# A nanobody against a Desulfovibrio vulgaris universal stress protein

This site asks a binder to cover greasy side chains while accommodating the charged ones beside them. The target, a universal stress protein family member from Desulfovibrio vulgaris, presents leucines, isoleucines, valines and methionines on helices and loops, interspersed with acidic and basic residues. Burying the hydrocarbon is generally rewarded, whereas burying a charge without a partner is costly.

Target sequence: MKLLVPYDGSPQSDKALDTAVHLAQGMGGAIVVVNVVPDLCLMSEEIPAGDCDAVSRALDMNGSVALHRAGEKLKGSGVEVETVMKSGRIVDSILDVAQERSIDCIVIGAHGRHKALRMLLGSVSSKVAELSSCNVLIVK

Starting nanobody: DVQLQESGGGLVQAGGSLRLSCAASGSSSEILVVGWWRQAPGKEREFVARIHIGGFISLADSVKGRFTISIDSAENTLALQMNRLKPEDTAVYYCFASGDVKYWGQGTQVTVSS

In silico complex, binder last:
Amino acid sequence: MKLLVPYDGSPQSDKALDTAVHLAQGMGGAIVVVNVVPDLCLMSEEIPAGDCDAVSRALDMNGSVALHRAGEKLKGSGVEVETVMKSGRIVDSILDVAQERSIDCIVIGAHGRHKALRMLLGSVSSKVAELSSCNVLIVK
Amino acid sequence: DVQLQESGGGLVQAGGSLRLSCAASGSSSEILVVGWWRQAPGKEREFVARIHIGGFISLADSVKGRFTISIDSAENTLALQMNRLKPEDTAVYYCFASGDVKYWGQGTQVTVSS
């Protein structure tokens, strides 16, 4: 059984990762941990190129740090782990990885690092649950 | 489909403060940026402030140190706190949200008298 954990280093994504570890340990499964860096420079012309480059680099660094932390956290767990970094639309990239890696279940936190923005802009976990062809476990 | 509704505009004396709010409703594809633009009479719409996904904030140079952009989780709104207002801040202020699709509010008038 193969689990996908969208991970951004937030407390909620940590909870999702912990849950996925428990599930994988119980059934002899593997985990794929994914971080998605949105491509802000392909957005609207309302964002200057220099500004989107700076924000994109910060998001990329944050994602790399988050994936490194996830890898370290799973050392000694006995669970096979792959980390994946994607650039693109967040929901689409998660679903693409789920298909590409033949994921059986997506284990995702109810909120991410951007909780306040989620309240205004909608939820990644809700959209993943809506559009996913495989099972989705939302961890609260 | 997202609908944006501004509130909090009005008339204020120079040196005063005003807080704008923007309520969002509906659902859409991914939104990666929210913020404020303004348009003074006879001028083009200009950037004021924005919050990127990831929480990164950008402000126009003309408002740095005076304006603060935030998301008010208690009210579930995008807020613009405007302090030390000047007559040149007089404009219609628009809330926007952008990603695959752009959404604009109808605008709220801010008038700063000397």

Every structure and binding change here is computed, and none is measured at the bench. Residues are numbered sequentially along each chain, without an antibody numbering scheme. Each mutant is made from, and compared with, the incumbent, meaning the best design so far. All mutations are in the binder.

## CDR2 and CDR3 at the helical face

F56H, placed in the starting design, shifts predicted binding unfavorably. The CDR2 phenylalanine rests against target V55, A58 and L59, a nonpolar stretch of helix. The mutant cannot be placed reliably on the target, so its contacts are unknown, but a smaller, more polar ring plausibly covers this patch poorly. F56 stays.

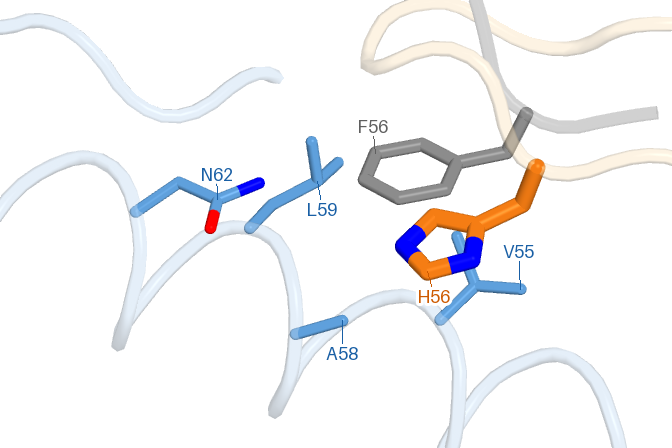
F56H beside target V55, A58, L59 and N62, with the old side chain gray, the new one orange and target residues blue. In every panel, a dashed line is a polar contact in that particular model; the description keeps to bonds found in a majority of the models.

Introduced into this binder, I53R is a predicted setback. The CDR2 isoleucine lightly brushes target P38, L40, L59, I90, H114 and L117, and with arginine no dependable arrangement of the complex emerges. A long, charged side chain probably fits badly in these mostly hydrophobic surroundings, which include no acidic partner. I53 is retained.

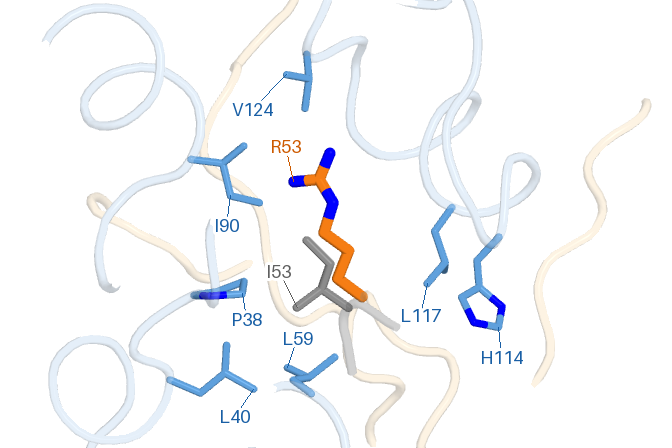
I53R among target P38, L40, L59, I90, H114, L117 and V124.

S98I is expected to leave the binder holding the target about as tightly. In CDR3, the serine's hydrogen bond to target S44 gives way to nonpolar contact with the same residue. Elsewhere, binder G54 loses its backbone hydrogen bond to target H114. The changes may offset one another, and the incumbent keeps serine.

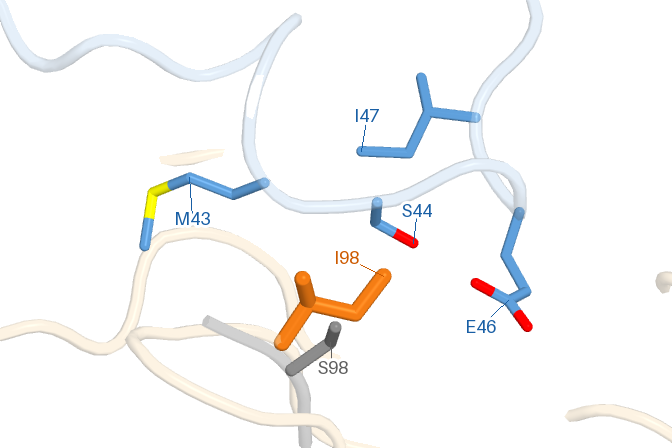
S98I near target M43, S44, E46 and I47.

For S58H, the prediction is no appreciable effect. The CDR2 serine only grazes target D51, and histidine grazes both D51 and V55 without engaging either firmly. Binder S28 gains a hydrogen bond to the backbone of target L121, with no evident benefit. The mutation is set aside.

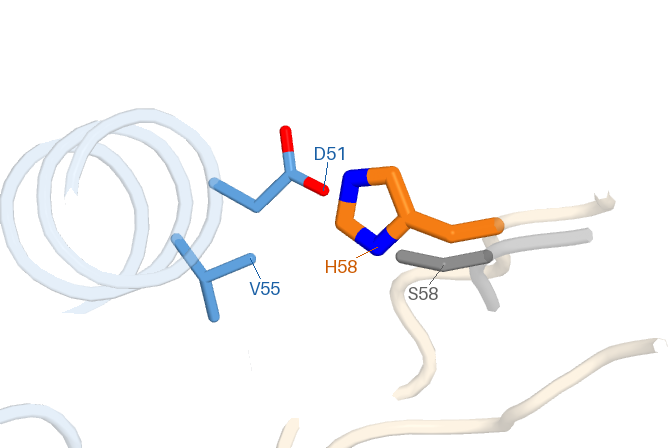
S58H beside target D51 and V55.

Placing S98K in the incumbent moves computed binding in an unfavorable direction. Lysine replaces the serine that hydrogen-bonds to target S44, and the binder's position becomes uncertain. A positive charge might seem suited to the neighborhood of target E45 and E46, and there are no reliable contacts to explain the result. Serine remains.

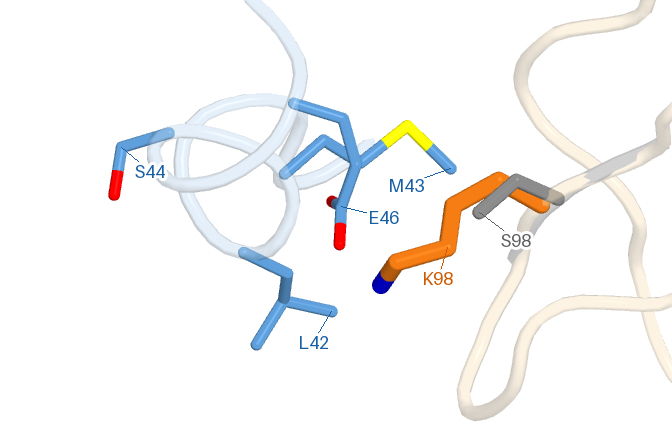
S98K near target L42, M43, S44 and E46.

H52Q is a setback for modelled binding. The CDR2 histidine lies against target I47 and V55, while the glutamine mutant yields no trustworthy placement. The likely cost is exchanging a flat ring for a flexible, polar amide against two aliphatic side chains. The incumbent is unchanged.

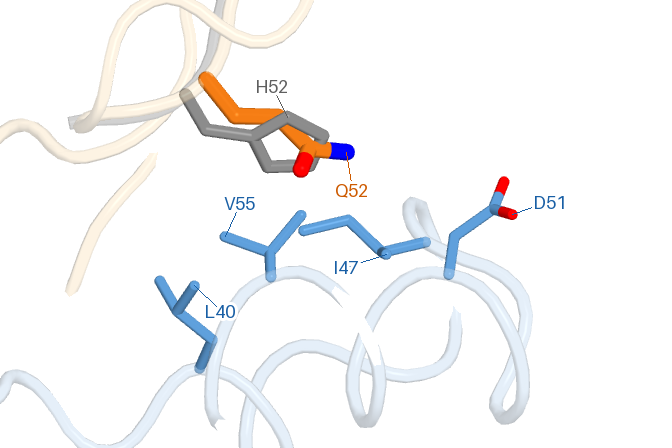
H52Q with target L40, I47, D51 and V55.

I53S is predicted to leave the binder holding the target less tightly. Serine removes most of the hydrocarbon that sits among target P38, L40, L59, I90, H114 and L117, and the complex is again poorly defined. Since both a large charged residue and a small polar one fare worse, isoleucine's light contacts probably add up to useful hydrophobic filling. It stays.

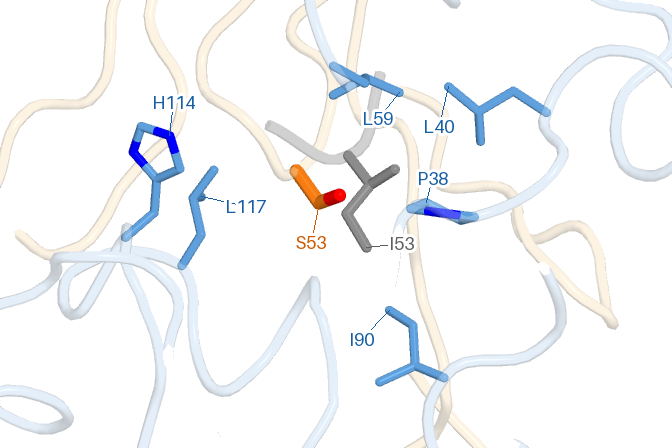
I53S among target P38, L40, L59, I90, H114 and L117.

## Side-chain and backbone contacts of CDR2 and CDR1

For H52F, the prediction is favorable. Phenylalanine keeps the histidine's contacts with target I47 and V55 and also reaches L40. Elsewhere, target L121 trades contact with binder V34 for contact with binder A24. Taken with the glutamine result, this suggests that position 52 benefits from a nonpolar ring. The mutant becomes the incumbent.

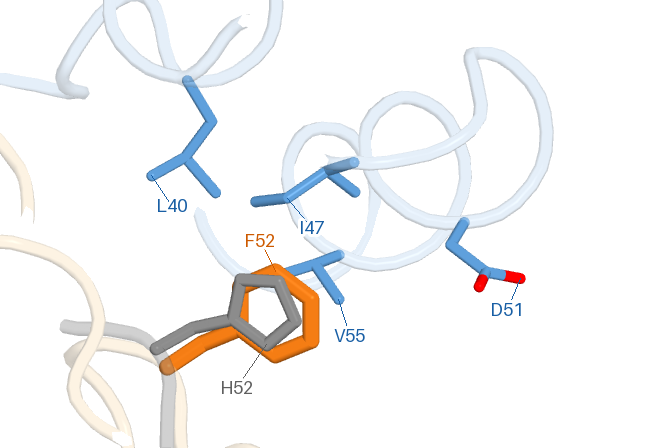
H52F with target L40, I47, D51 and V55.

G54R, placed in the new incumbent, shifts predicted binding unfavorably. The CDR2 glycine makes a backbone hydrogen bond to target H114. Arginine instead contacts target D8 and L59 and forms a salt bridge with D8, while binder A24 loses touch with target L121. The new ion pair apparently cannot make up for disturbing the close backbone approach that glycine allows. G54 is kept.

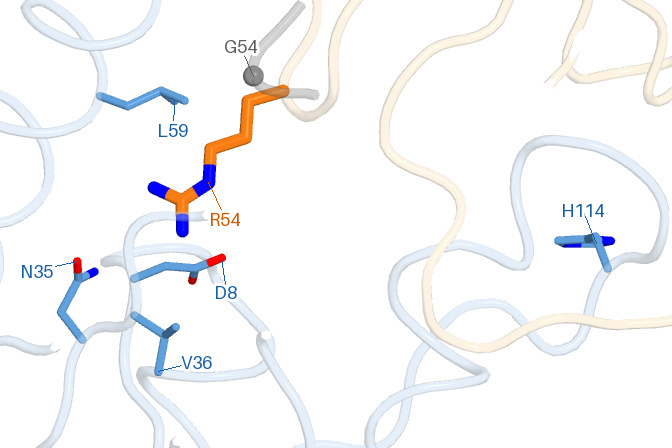
G54R near target D8, N35, V36, L59 and H114.

Introducing E30W is a setback for computed binding. The CDR1 glutamate leans against target I90 and hydrogen-bonds to its backbone, whereas the tryptophan mutant has no well-defined position on the target. A bulky indole cannot accept a backbone hydrogen bond as a carboxylate does, so an anchor is probably lost. E30 stays.

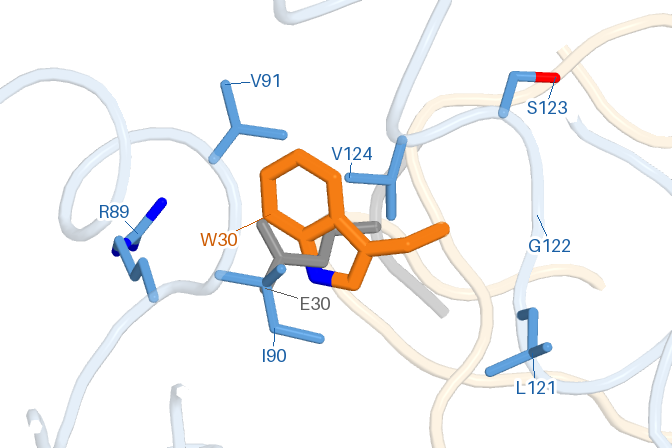
E30W near target R89, I90, V91 and L121 through V124.

## CDR2 positions 56 to 58

F56Y is expected to leave binding about as tight as before. Tyrosine preserves the ring's contacts with target V55, A58 and L59 and adds a hydrogen bond to N62. Binder S58 also gains one to target D51. Such bonds may do little more than replace bonds to water. Given the histidine result, the six-membered ring seems to be what matters, and phenylalanine remains.

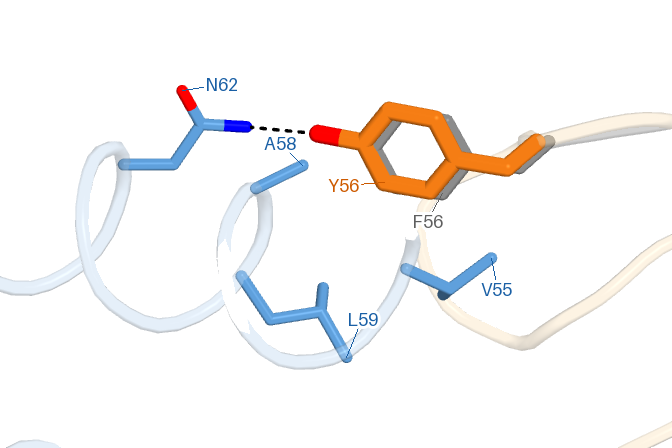
F56Y beside target V55, A58, L59 and N62.

For I57T, the prediction is essentially no effect. Neither isoleucine nor threonine at this CDR2 position makes lasting contact with the target, which probably explains the tolerance. Binder A24 loses contact with target L121, at no apparent cost. The mutation is not carried forward.

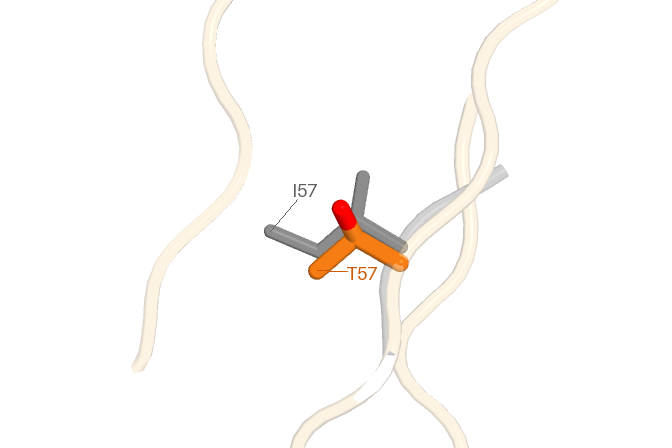
I57T, with no target residue close enough to be drawn.

Placed in the incumbent, S58R shifts predicted binding favorably. Where serine only skims target D51, arginine lies against it and forms a salt bridge, although the contact between binder A24 and target L121 is lost. Arginine's reach and full positive charge probably supply what serine and histidine lack. This mutant, carrying H52F+S58R, is the new incumbent.

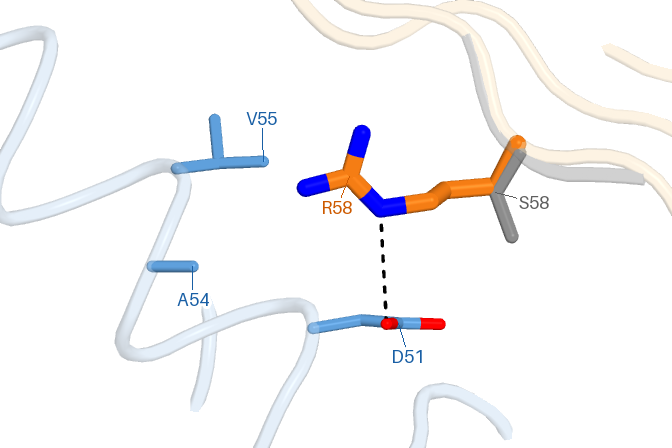
S58R beside target D51, A54 and V55.

## CDR3 and the target's E45 and E46

F96H, introduced into this binder, is a predicted improvement. The CDR3 phenylalanine has no persistent target contact, but histidine hydrogen-bonds to target E46. Binder S98 now bonds to E46 too, and binder E30 gains contact with target R89. A polar ring seems a better neighbor for the carboxylate than a purely hydrocarbon one. F96H joins the incumbent.

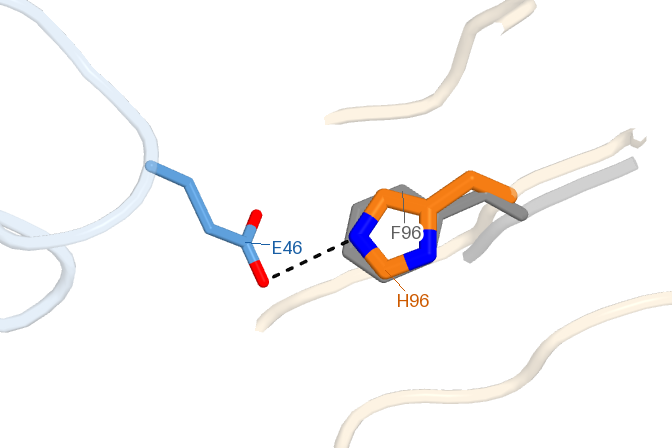
F96H beside target E46.

S98R is expected to leave the binder holding the target more tightly. Serine offers a hydrogen bond to target E46, while arginine lies along M43 and E46 and forms salt bridges with both E45 and E46. Charge alone is not a sufficient explanation, since lysine fared worse here. Arginine's broad guanidinium group may span the acids better, but lysine was tried without F52, R58 and H96, so the background could also matter. S98R is carried forward.

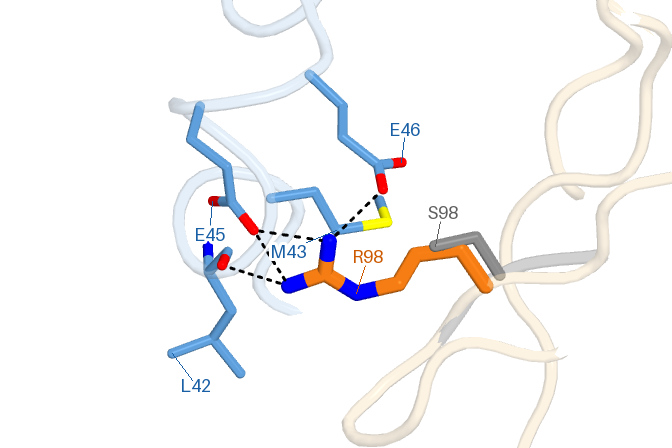
S98R near target L42, M43, E45 and E46.

For H96F, which restores the original residue, the prediction is unfavorable. Phenylalanine still touches target E46 but cannot make histidine's hydrogen bond to it. Binder R98 also loses its salt bridge to target E45 and its close packing against E46. This suggests that H96 both engages the acid and helps position the arginine. Histidine stays.

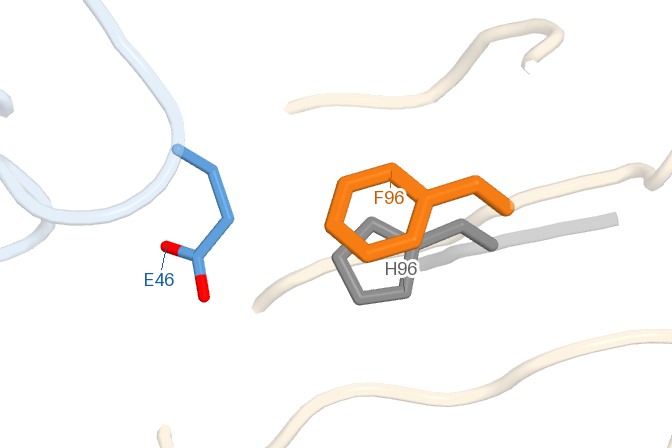
H96F beside target E46.

G99V, placed in the incumbent, shifts predicted binding very unfavorably. Glycine and valine alike only brush target M43, but the surrounding CDR3 contacts change. Binder H96 loses its hydrogen bond and packing with target E46, and R98 loses its salt bridge to E45. New contacts from binder S29 to target K127 and from binder I31 to target L117 do not compensate. Glycine probably permits a loop shape that branched valine resists, and it is retained.

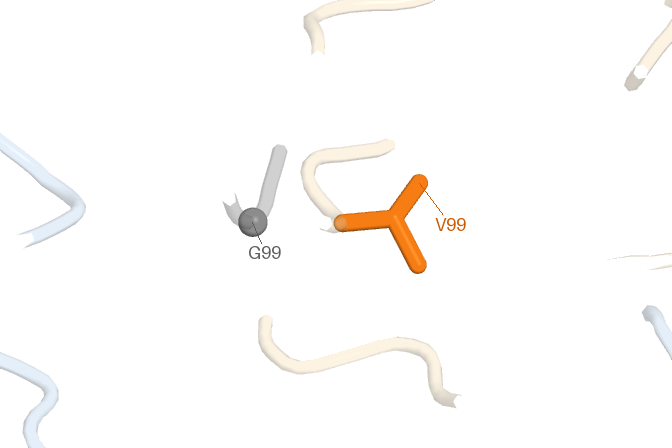
G99V, with no target residue close enough to be drawn.

## The whole interface

The best design overall carries H52F+S58R+F96H+S98R. Its predicted binding is far better than that of the starting nanobody, and the modelled interface is moderately confident.

Final nanobody: DVQLQESGGGLVQAGGSLRLSCAASGSSSEILVVGWWRQAPGKEREFVARIFIGGFIRLADSVKGRFTISIDSAENTLALQMNRLKPEDTAVYYCHARGDVKYWGQGTQVTVSS

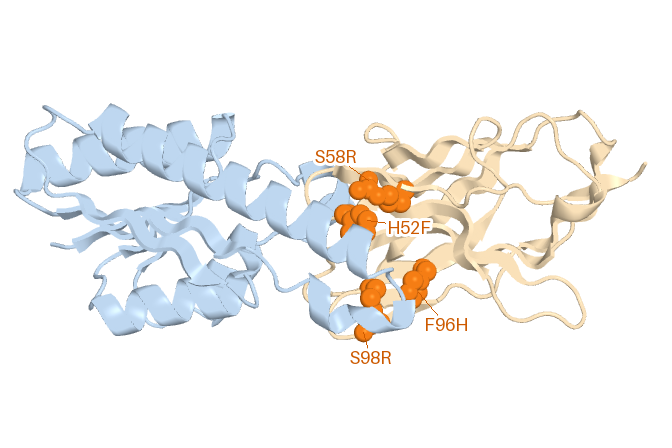
The final complex, with the target pale blue, the binder pale orange and side chains that differ from the start shown as orange spheres.

The predictions favor a hydrophobic center in CDR2. Binder position 52 does best with phenylalanine against target I47 and V55, and position 53 with isoleucine against P38, H114 and L117. Position 56 takes phenylalanine or tyrosine over target V55, A58 and L59, while position 57 tolerates threonine. Binder A24, I31, L32, V33, V34 and I71 add nonpolar contacts in the model, though none was varied.

Around this center, the predictions favor well-placed polar partners: binder R58 for target D51, H96 for E46, R98 for E45 and E46, and E30 for the backbone of I90 and V91. Binder D100 and K102, also untested, pair with target R89 and with the two glutamates, respectively.

The computed results argue against glutamine at binder position 52, arginine or serine at 53, histidine at 56 and tryptophan at 30. They also caution against assuming that lysine can stand in for arginine at 98. Above all at 99, and also at 54, they favor keeping glycine, because a side chain that disturbs the loop's existing bonds appears to cost more than its new contacts return.